Student: The target is large ribosomal subunit protein uL24, with this sequence: MQIRKGDTVVVISGKDKGKVGTVLRAIPKANKVVVEGVNVQTKHAKATRTSASEIKHIEGPIDASNVMFYEKDSKQGVRLGTKIENGKKVRYSKKTNAVVD

The starting binder is an antibody Fv: VH: QVQLVQSGAEVKKPGASVKVSCKASGYEINEHMMNWMRQAPGQGLEWMGFIFPAIDETTYADKFQGRVTFTLDTSISTAYMELSRLRSDDTAVYYCARGNVQHGQALDYWGQGTLVTVSS VL: DVVMTQSPLSLPVTLGQPASISCRSSQSLLDSDGKNYLHWYLQKPGQSPQLLIYLGSNRYSGVPDRFSGSGSGTDFTLKISRVEAEDVGVYYCMQSLNELRTFGQGTKLEIK

Predicted complex (target, then binder):
Amino acid sequence: MQIRKGDTVVVISGKDKGKVGTVLRAIPKANKVVVEGVNVQTKHAKATRTSASEIKHIEGPIDASNVMFYEKDSKQGVRLGTKIENGKKVRYSKKTNAVVD
Amino acid sequence: QVQLVQSGAEVKKPGASVKVSCKASGYEINEHMMNWMRQAPGQGLEWMGFIFPAIDETTYADKFQGRVTFTLDTSISTAYMELSRLRSDDTAVYYCARGNVQHGQALDYWGQGTLVTVSS
Amino acid sequence: DVVMTQSPLSLPVTLGQPASISCRSSQSLLDSDGKNYLHWYLQKPGQSPQLLIYLGSNRYSGVPDRFSGSGSGTDFTLKISRVEAEDVGVYYCMQSLNELRTFGQGTKLEIK
């Protein structure tokens, strides 16, 4: 999975298509990401002895194939490639060939 | 303030094509989907499709697949709808409208409409 | 395609009286995020449509509070608590849960 925590991504399928947000968490084993403001779930937190019941809005995971790395300057989604530079695996924009790491 | 300004009315003959422009101002045109609708005289709204500028992807309603093309020129913040092989029943007012990404793609700003008349 | 069915198609109303417009979808518009992807528009005579209600029940900016949206899943209602002369026009519902957007047939509201 090429998308990492802290990346800016655009949603390319589903109800949230078009939303841009920061990856809050990557879940590589499930090929999923949690993106700020995307797939926001409504949760009812039950009342406890110390707190009242409340409604929470929490981002749920989405499939990483439903997002694309987002270049803020061009306002465009781009595909990423991977290459080895000085013994390190780095990601690059297939559109510009620039390293994004 | 967001504004969508469309090109002027057109009169076309059957078999011709028409290209309607929609100039966006007050927001970055790449940040939202641009939708196209039409409305025949005395009829309801009919959705034609949208362009998703962030990945230059288009979606067309089945009825228009193969006859309509959406394009975008980001340098002048202008979307285009081209409808080919026009028939008399394509006579309608054509609208562009912005899908608000934060409001579930509700169409929050609409162009003023472009009347296209197809007559022999 | 998701079919949107409005009723009534024609709605004559006395000024100052309430009005209610129904929209029914062939598939649920309630997503797992708890939101209904259903929107309402008004097209006044000679004008472009304007957004009234988004995501089932949220009034768009500048829309008077006499307009309210309710319902969930497949059944939705737009209510006008007291009809004014400026409310005349055709009301449309639209779904955006499916990538292929669809409108209802429209409800023409007239003052009788």
């Amino acid at each position: 999975m090429q998308i990492r925590k802290g990346d800016t991504v655009v949603v390319i399928s589903g109800k949230d298509k078009g939303k841009v947000g920061t990856v809050l968490r990557a879940i590589p084993k499930a090929n999923k990401v949690v993106v700020e403001g995307v797939n926001v779930q409504t949760k009812h937190a039950k009342a406890t002895r110390t707190s009242a019941s409340e409604i929470k809005h929490i981002e749920g995971p989405i499939d990483a194939s439903n997002v694309m790395f987002y270049e803020k300057d061009s306002k465009q989604g781009v595909r990423l490639g991977t290459k080895i530079e000085n013994g390190k695996k780095v990601r690059y924009s297939k559109k510009t060939n620039a390293v994004v790491d | 303030q967001v504004q969508l300004v469309q090109s002027g009315a057109e009169v076309k003959k059957p078999g011709a094509s028409v290209k309607v422009s929609c100039k966006a101002s007050g927001y970055e045109i790449n940040e939202h989907m641009m939708n196209w609708m039409r409305q025949a005289p005395g009829q309801g709204l009919e959705w034609m499709g949208f362009i998703f500028p962030a990945i230059d992807e288009t979606t067309y309603a089945d009825k228009f697949q193969g006859r309509v093309t959406f394009t975008l020129d980001t340098s002048i913040s202008t979307a285009y709808m081209e409808l080919s092989r026009l028939r008399s029943d394509d006579t309608a007012v054509y609208y562009c409208a912005r899908g608000n990404v934060q409001h579930g793609q509700a169409l929050d700003y609409w162009g003023q409409g472009t009347l296209v008349t197809v007559s022999s | 395609d998701v079919v949107m069915t409005q009723s009534p198609l024609s709605l004559p109303v006395t000024l100052g009286q309430p009005a209610s417009i129904s929209c029914r979808s062939s598939q649920s518009l309630l997503d797992s995020d708890g939101k209904n992807y259903l929107h309402w528009y008004l097209q006044k005579p000679g004008q472009s449509p304007q957004l009234l209600i988004y995501l089932g029940s949220n009034r768009y900016s500048g829309v008077p509070d006499r307009f309210s949206g309710s319902g969930s899943g497949t059944d939705f209602t737009l209510k006008i608590s007291r009809v004014e002369a400026e409310d005349v026009g055709v009301y449309y519902c639209m779904q955006s849960l499916n990538e292929l957007r669809t409108f209802g047939q429209g409800t023409k509201l007239e003052i009788k």

Where do they meet?

Tutor: On a lysine-rich surface of strands and loops. Every structure and outcome here is computed, and none is measured. H: and L: mark the binder's heavy and light chains, target residues have no prefix, and numbering runs sequentially along each chain.

K17, in a target loop, forms salt bridges with H:E57 and L:E99 and lies against H:M33 and H:F52. Nearby K15 meets L:D31, L:D33 and L:Y37. On the strands, K75 pairs with H:E31, while G18 and K19 touch H:V101. H:I55 covers a hydrophobic patch formed by I12 and M68.

Each design is compared with the parent, the best so far, and only a swap that improves on it carries forward.

Student: What does L:D31Q do in CDR-L1?

Tutor: Computed binding goes up, and this becomes the parent. Glutamine gives up aspartate's salt bridge with K15 but still rests against that lysine, and L:E99 gains packing with K17. A neutral polar side chain apparently suffices here, though the contacts don't fully explain the gain.

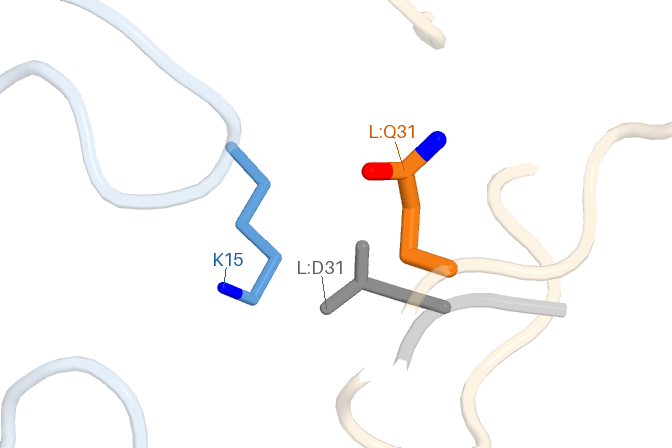
L:D31Q beside K15, with the old side chain gray, the new one orange and target residues blue. Each close-up shows one of several predicted models, with close polar atoms joined by dashes; the description keeps to bonds found in a majority of the models.

Student: And L:Y37R, in the same loop?

Tutor: It is predicted to bind far worse. The tyrosine lies against K15, whereas the arginine design has no reliable placement. Trading an aromatic surface for a positive charge probably repels the lysine.

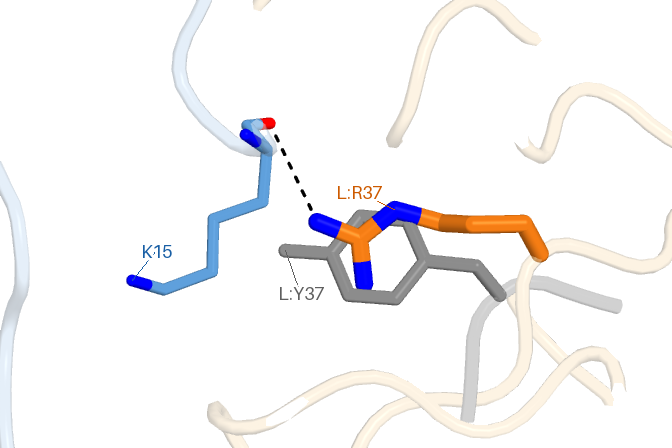
L:Y37R shown with the target's K15.

Student: What about H:I55R in CDR-H2?

Tutor: A large predicted loss. Isoleucine fits against I12 and M68, and with arginine the binding arrangement becomes uncertain. Those nonpolar residues likely offer little to compensate for stripping water from a charged group.

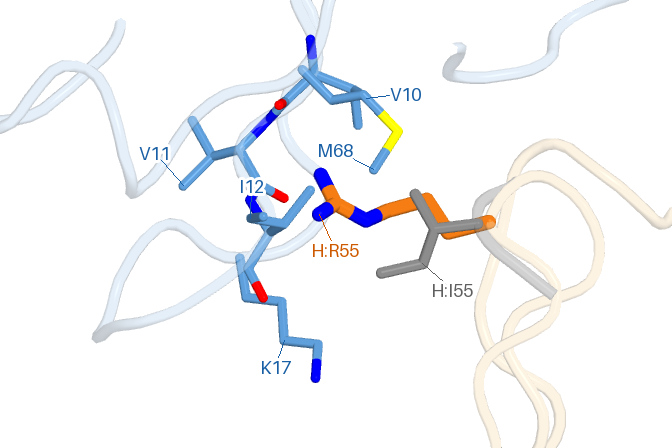
H:I55R laid onto the parent's pose, near V10, I12 and M68.

Student: How does H:M33D fare in CDR-H1?

Tutor: Computed binding goes down sharply. Methionine lies along K17, and the aspartate design yields no trustworthy complex. An acid near lysine sounds attractive, but lysine also has a long hydrocarbon stem, which methionine probably suits much better.

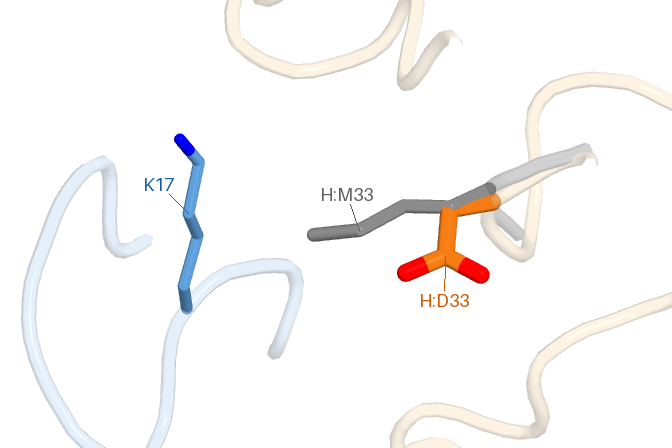
H:M33D overlaid on the parent's pose beside K17.

Student: What happens with H:E57K in CDR-H2?

Tutor: The modelled interaction gets much weaker. Glutamate forms a salt bridge with K17, and reversing the charge presumably turns attraction into repulsion. The new structure is too uncertain to show where the lysine goes.

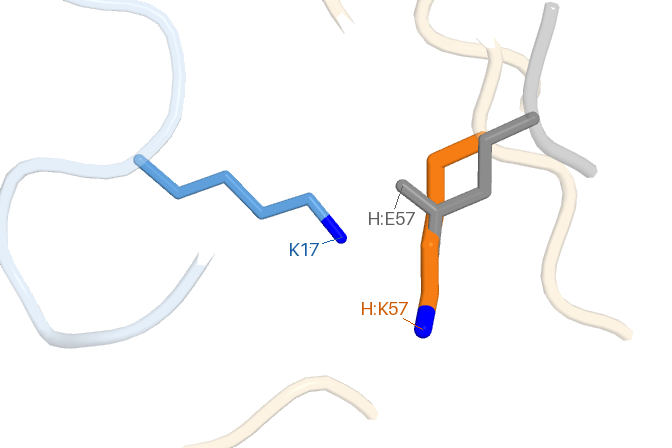
H:E57K placed on the parent's pose, with K17.

Student: And H:A54S, in that loop too?

Tutor: It is predicted to bind worse. Serine keeps alanine's backbone hydrogen bond with G77 and adds one from its backbone to Q76. H:E31 gains packing with K75, and H:I55 with V10 and K17, while L:E99 loses its packing with K17. That loss, or the cost of burying a hydroxyl, may outweigh the additions, but the cause is unclear.

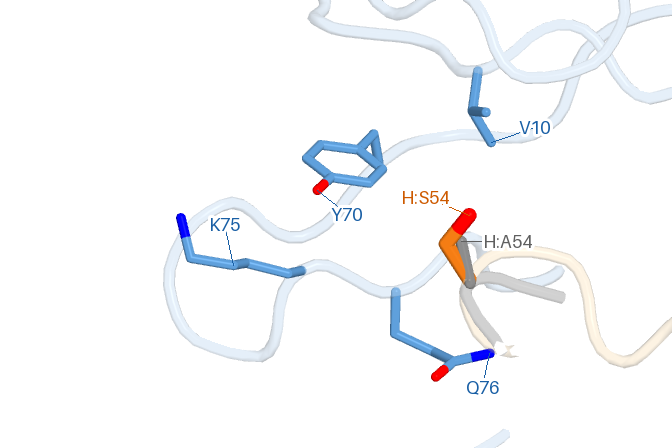
H:A54S among V10, Y70, K75 and Q76.

Student: What does H:V101Y do in CDR-H3?

Tutor: It is predicted to be very damaging. In the parent, valine sits against G18, and with tyrosine no dependable fit emerges. Glycine lets a partner approach the backbone closely, so there may be no room for a large ring.

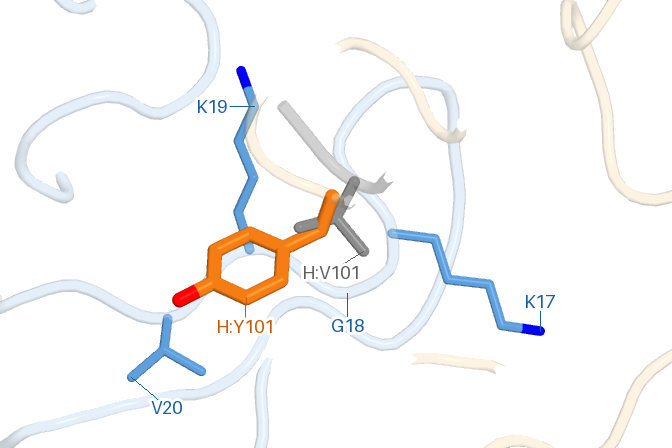
H:V101Y with K17, G18, K19 and V20.

Student: Back in CDR-L1, what about L:Q31L?

Tutor: Computed binding falls steeply. Glutamine touches K15, while leucine leaves the complex poorly defined. Both aspartate and glutamine support an interface here, which suggests that the position needs polarity more than charge.

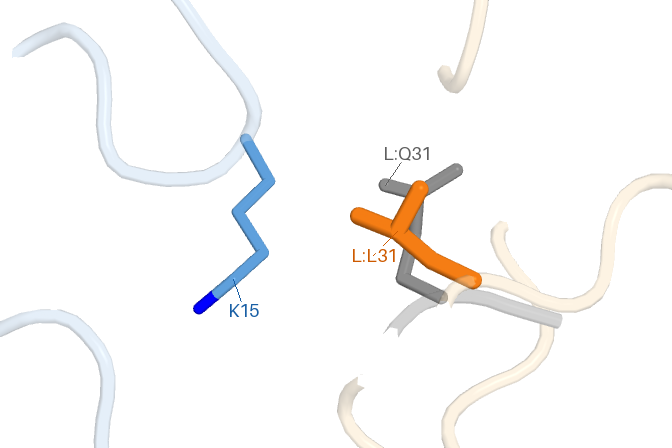
L:Q31L next to the target's K15.

Student: And its neighbour, L:S32Y?

Tutor: That brings a predicted loss. Serine only grazes K15, N39 and Q41, and tyrosine finds no lasting contact with the target, although H:V101 regains K19. The extra bulk seems to buy nothing locally, but the contacts don't say why it hurts.

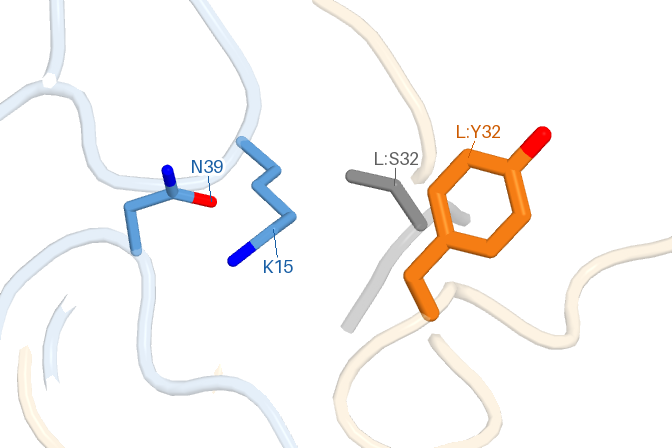
L:S32Y shown with K15 and N39.

Student: How does H:F52H do in CDR-H2?

Tutor: The design is predicted to bind much worse. Phenylalanine covers K17 and G18, and the histidine design cannot be placed with confidence. A smaller, more polar ring is probably a poor match for the lysine stem and adjoining backbone.

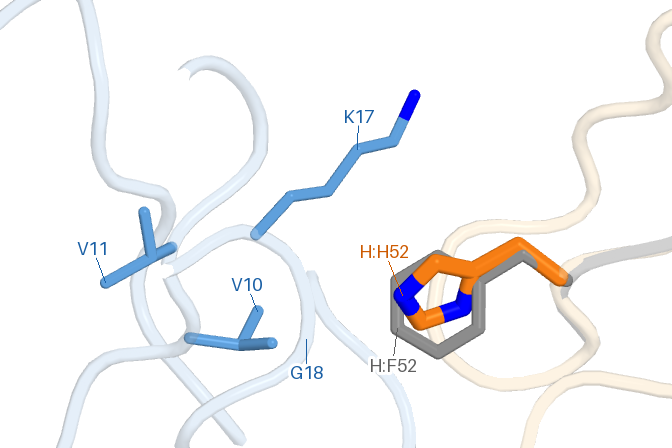
H:F52H superimposed on the parent's pose, near V10, V11, K17 and G18.

Student: What about H:F52Y?

Tutor: Again a large predicted loss. Tyrosine retains the ring that meets K17 and G18, yet no clear binding mode results. Its hydroxyl may be crowded or buried without a partner. Together, the two swaps suggest that this spot wants a nonpolar ring.

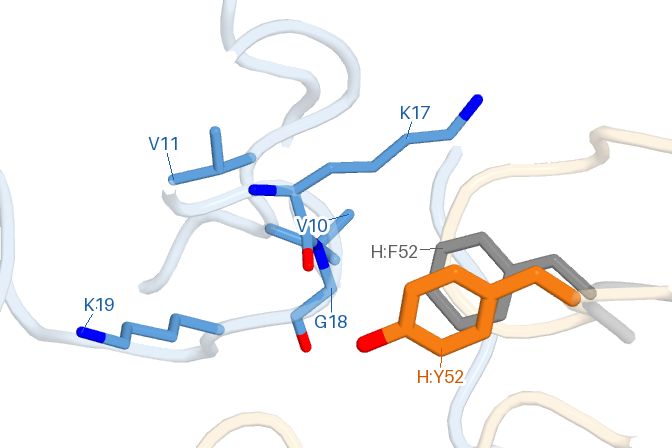
H:F52Y laid onto the parent's pose, with V10, V11, K17, G18 and K19.

Student: What does L:E99D do in CDR-L3?

Tutor: The modelled interaction gets stronger, so the swap joins L:D31Q in the parent. Aspartate keeps both the salt bridge and the packing with K17. Elsewhere, H:D56 gains a hydrogen bond to Q76 and H:V101 reaches K19, while H:F52 loses its packing with K17. The shorter acid may hold the same charge pair with less flexibility, or let the Fv settle differently.

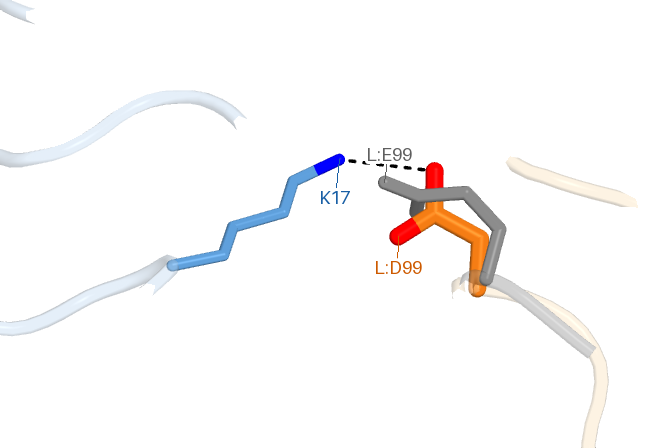
L:E99D beside the target's K17.

Student: And H:E57Y in CDR-H2?

Tutor: Computed binding goes down a long way. Tyrosine cannot replace glutamate's salt bridge with K17, and the design's position on the target is unresolved. Since both a positive and a neutral replacement fare badly, the negative charge itself probably matters.

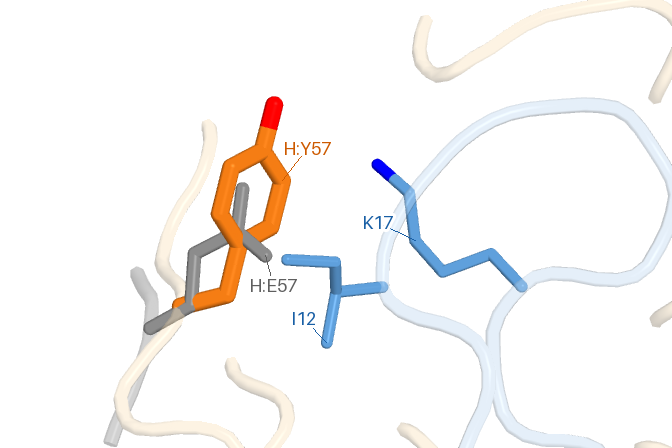
H:E57Y shown with I12 and K17.

Student: How does H:N30M fare in CDR-H1?

Tutor: It is predicted to be advantageous and is carried into the parent. Asparagine hydrogen-bonds to the backbone of S74 and K75, whereas methionine lies against K75 and Q76. H:F52 recovers its contact with K17, but Q76 loses its hydrogen bonds with H:D56 and the backbones of H:P53 and H:A54. Surface hydrogen bonds compete with water, so flexible nonpolar packing may be worth more here.

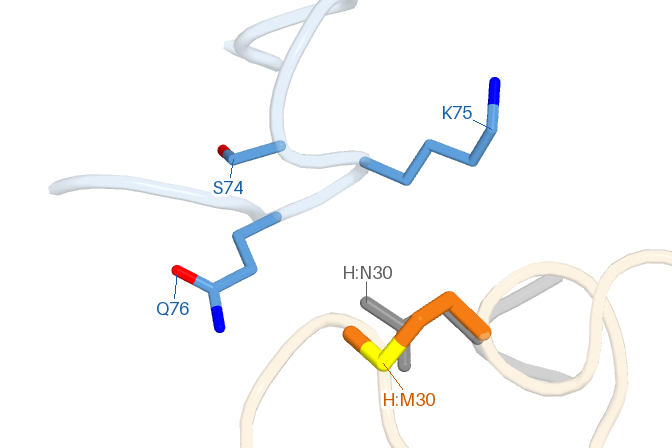
H:N30M alongside S74, K75 and Q76.

Student: What about H:E31Y, next door?

Tutor: It is predicted to be severely damaging. Glutamate both touches K75 and forms a salt bridge with it, while the tyrosine design has no convincing arrangement. Losing the charge pair is a likely cause, and bulk may add to it.

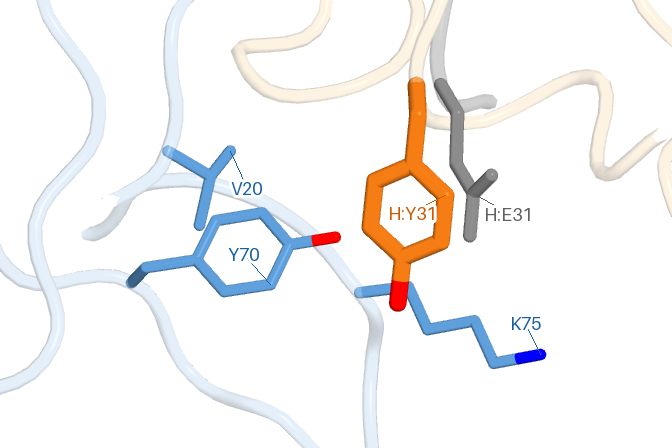
H:E31Y with V20, Y70 and K75.

Student: And H:F50W in CDR-H2?

Tutor: The modelled interaction gets far weaker. Phenylalanine only brushes K17, and tryptophan presses against it, with H:I55 also gaining V10 and K17. However, L:D99 loses its packing with K17, as does H:M30 with K75. The larger ring may make its contact by disturbing others across the interface.

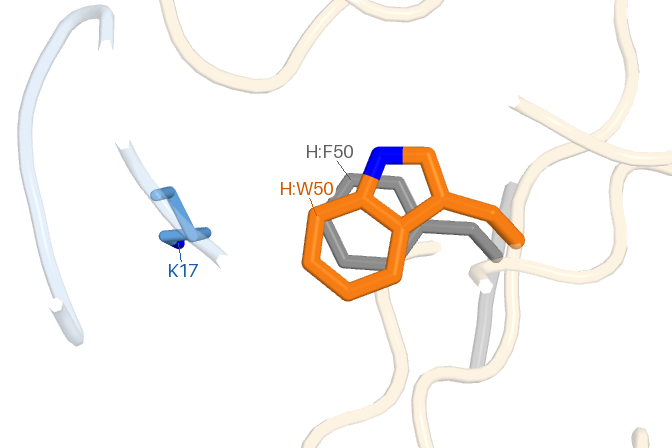
H:F50W next to the target's K17.

Student: What does H:E31D do in CDR-H1?

Tutor: It is predicted to be tolerated, with binding about unchanged, so the parent keeps glutamate. Aspartate loses the packing with K75 but preserves the salt bridge. Set beside the tyrosine result, this suggests that charge matters more than length here.

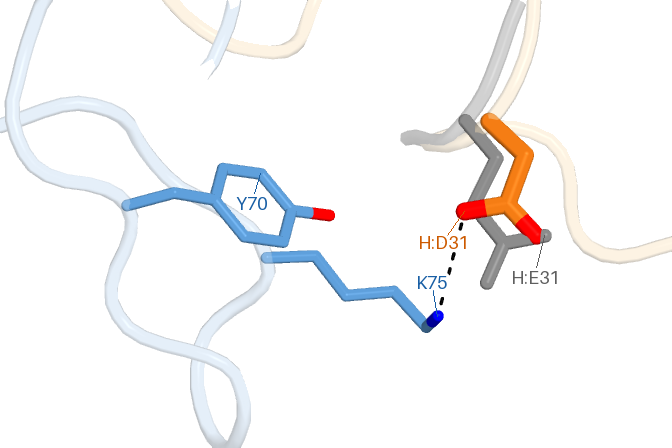
H:E31D shown with Y70 and K75.

Student: Which design comes out best overall?

Tutor: The one carrying L:D31Q + L:E99D + H:N30M, which is predicted to bind far better than the start and has a confidently modelled interface. Its sequence is: VH: QVQLVQSGAEVKKPGASVKVSCKASGYEIMEHMMNWMRQAPGQGLEWMGFIFPAIDETTYADKFQGRVTFTLDTSISTAYMELSRLRSDDTAVYYCARGNVQHGQALDYWGQGTLVTVSS VL: DVVMTQSPLSLPVTLGQPASISCRSSQSLLQSDGKNYLHWYLQKPGQSPQLLIYLGSNRYSGVPDRFSGSGSGTDFTLKISRVEAEDVGVYYCMQSLNDLRTFGQGTKLEIK

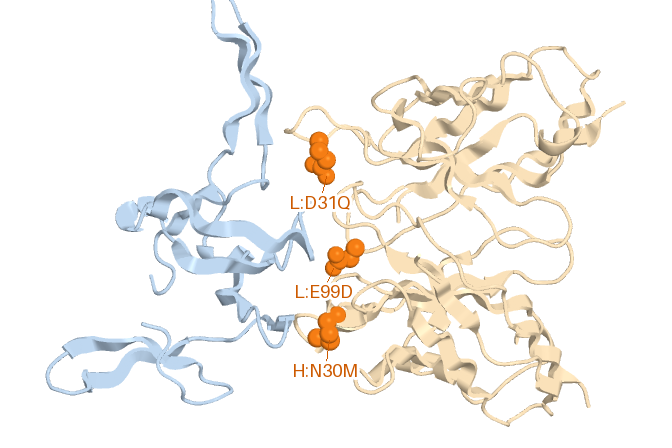
The whole final complex, with the target pale blue, the binder pale orange and side chains that differ from the start as orange spheres.

Student: So what does this target want from a binder?

Tutor: The predictions favor meeting both parts of its lysines, with acids at the charged tips and nonpolar surfaces along the stems. K17 is central: it takes acids at H:57 and L:99, preferably aspartate at the latter, plus methionine at H:33 and phenylalanine at H:52, while H:Q105 hydrogen-bonds to its backbone. K75 takes either acid at H:31, with packing from H:E28 and a methionine at H:30. K15 needs no salt bridge from L:31 and is best served by polar glutamine there, alongside L:D33 and L:Y37.

Elsewhere, the predictions favor hydrophobic H:I55 over I12 and M68, compact H:V101 against G18 and K19, and small H:A54 at the G77 backbone. They disfavor new positive charges near the lysines or the hydrophobic patch, polar replacements for the nonpolar residues around K17, leucine at L:31, and bulkier rings at H:31, H:50, H:57, H:101 or L:32. Added contacts alone are a poor guide to predicted binding, so judge each swap by what it does to the rest of the interface as well.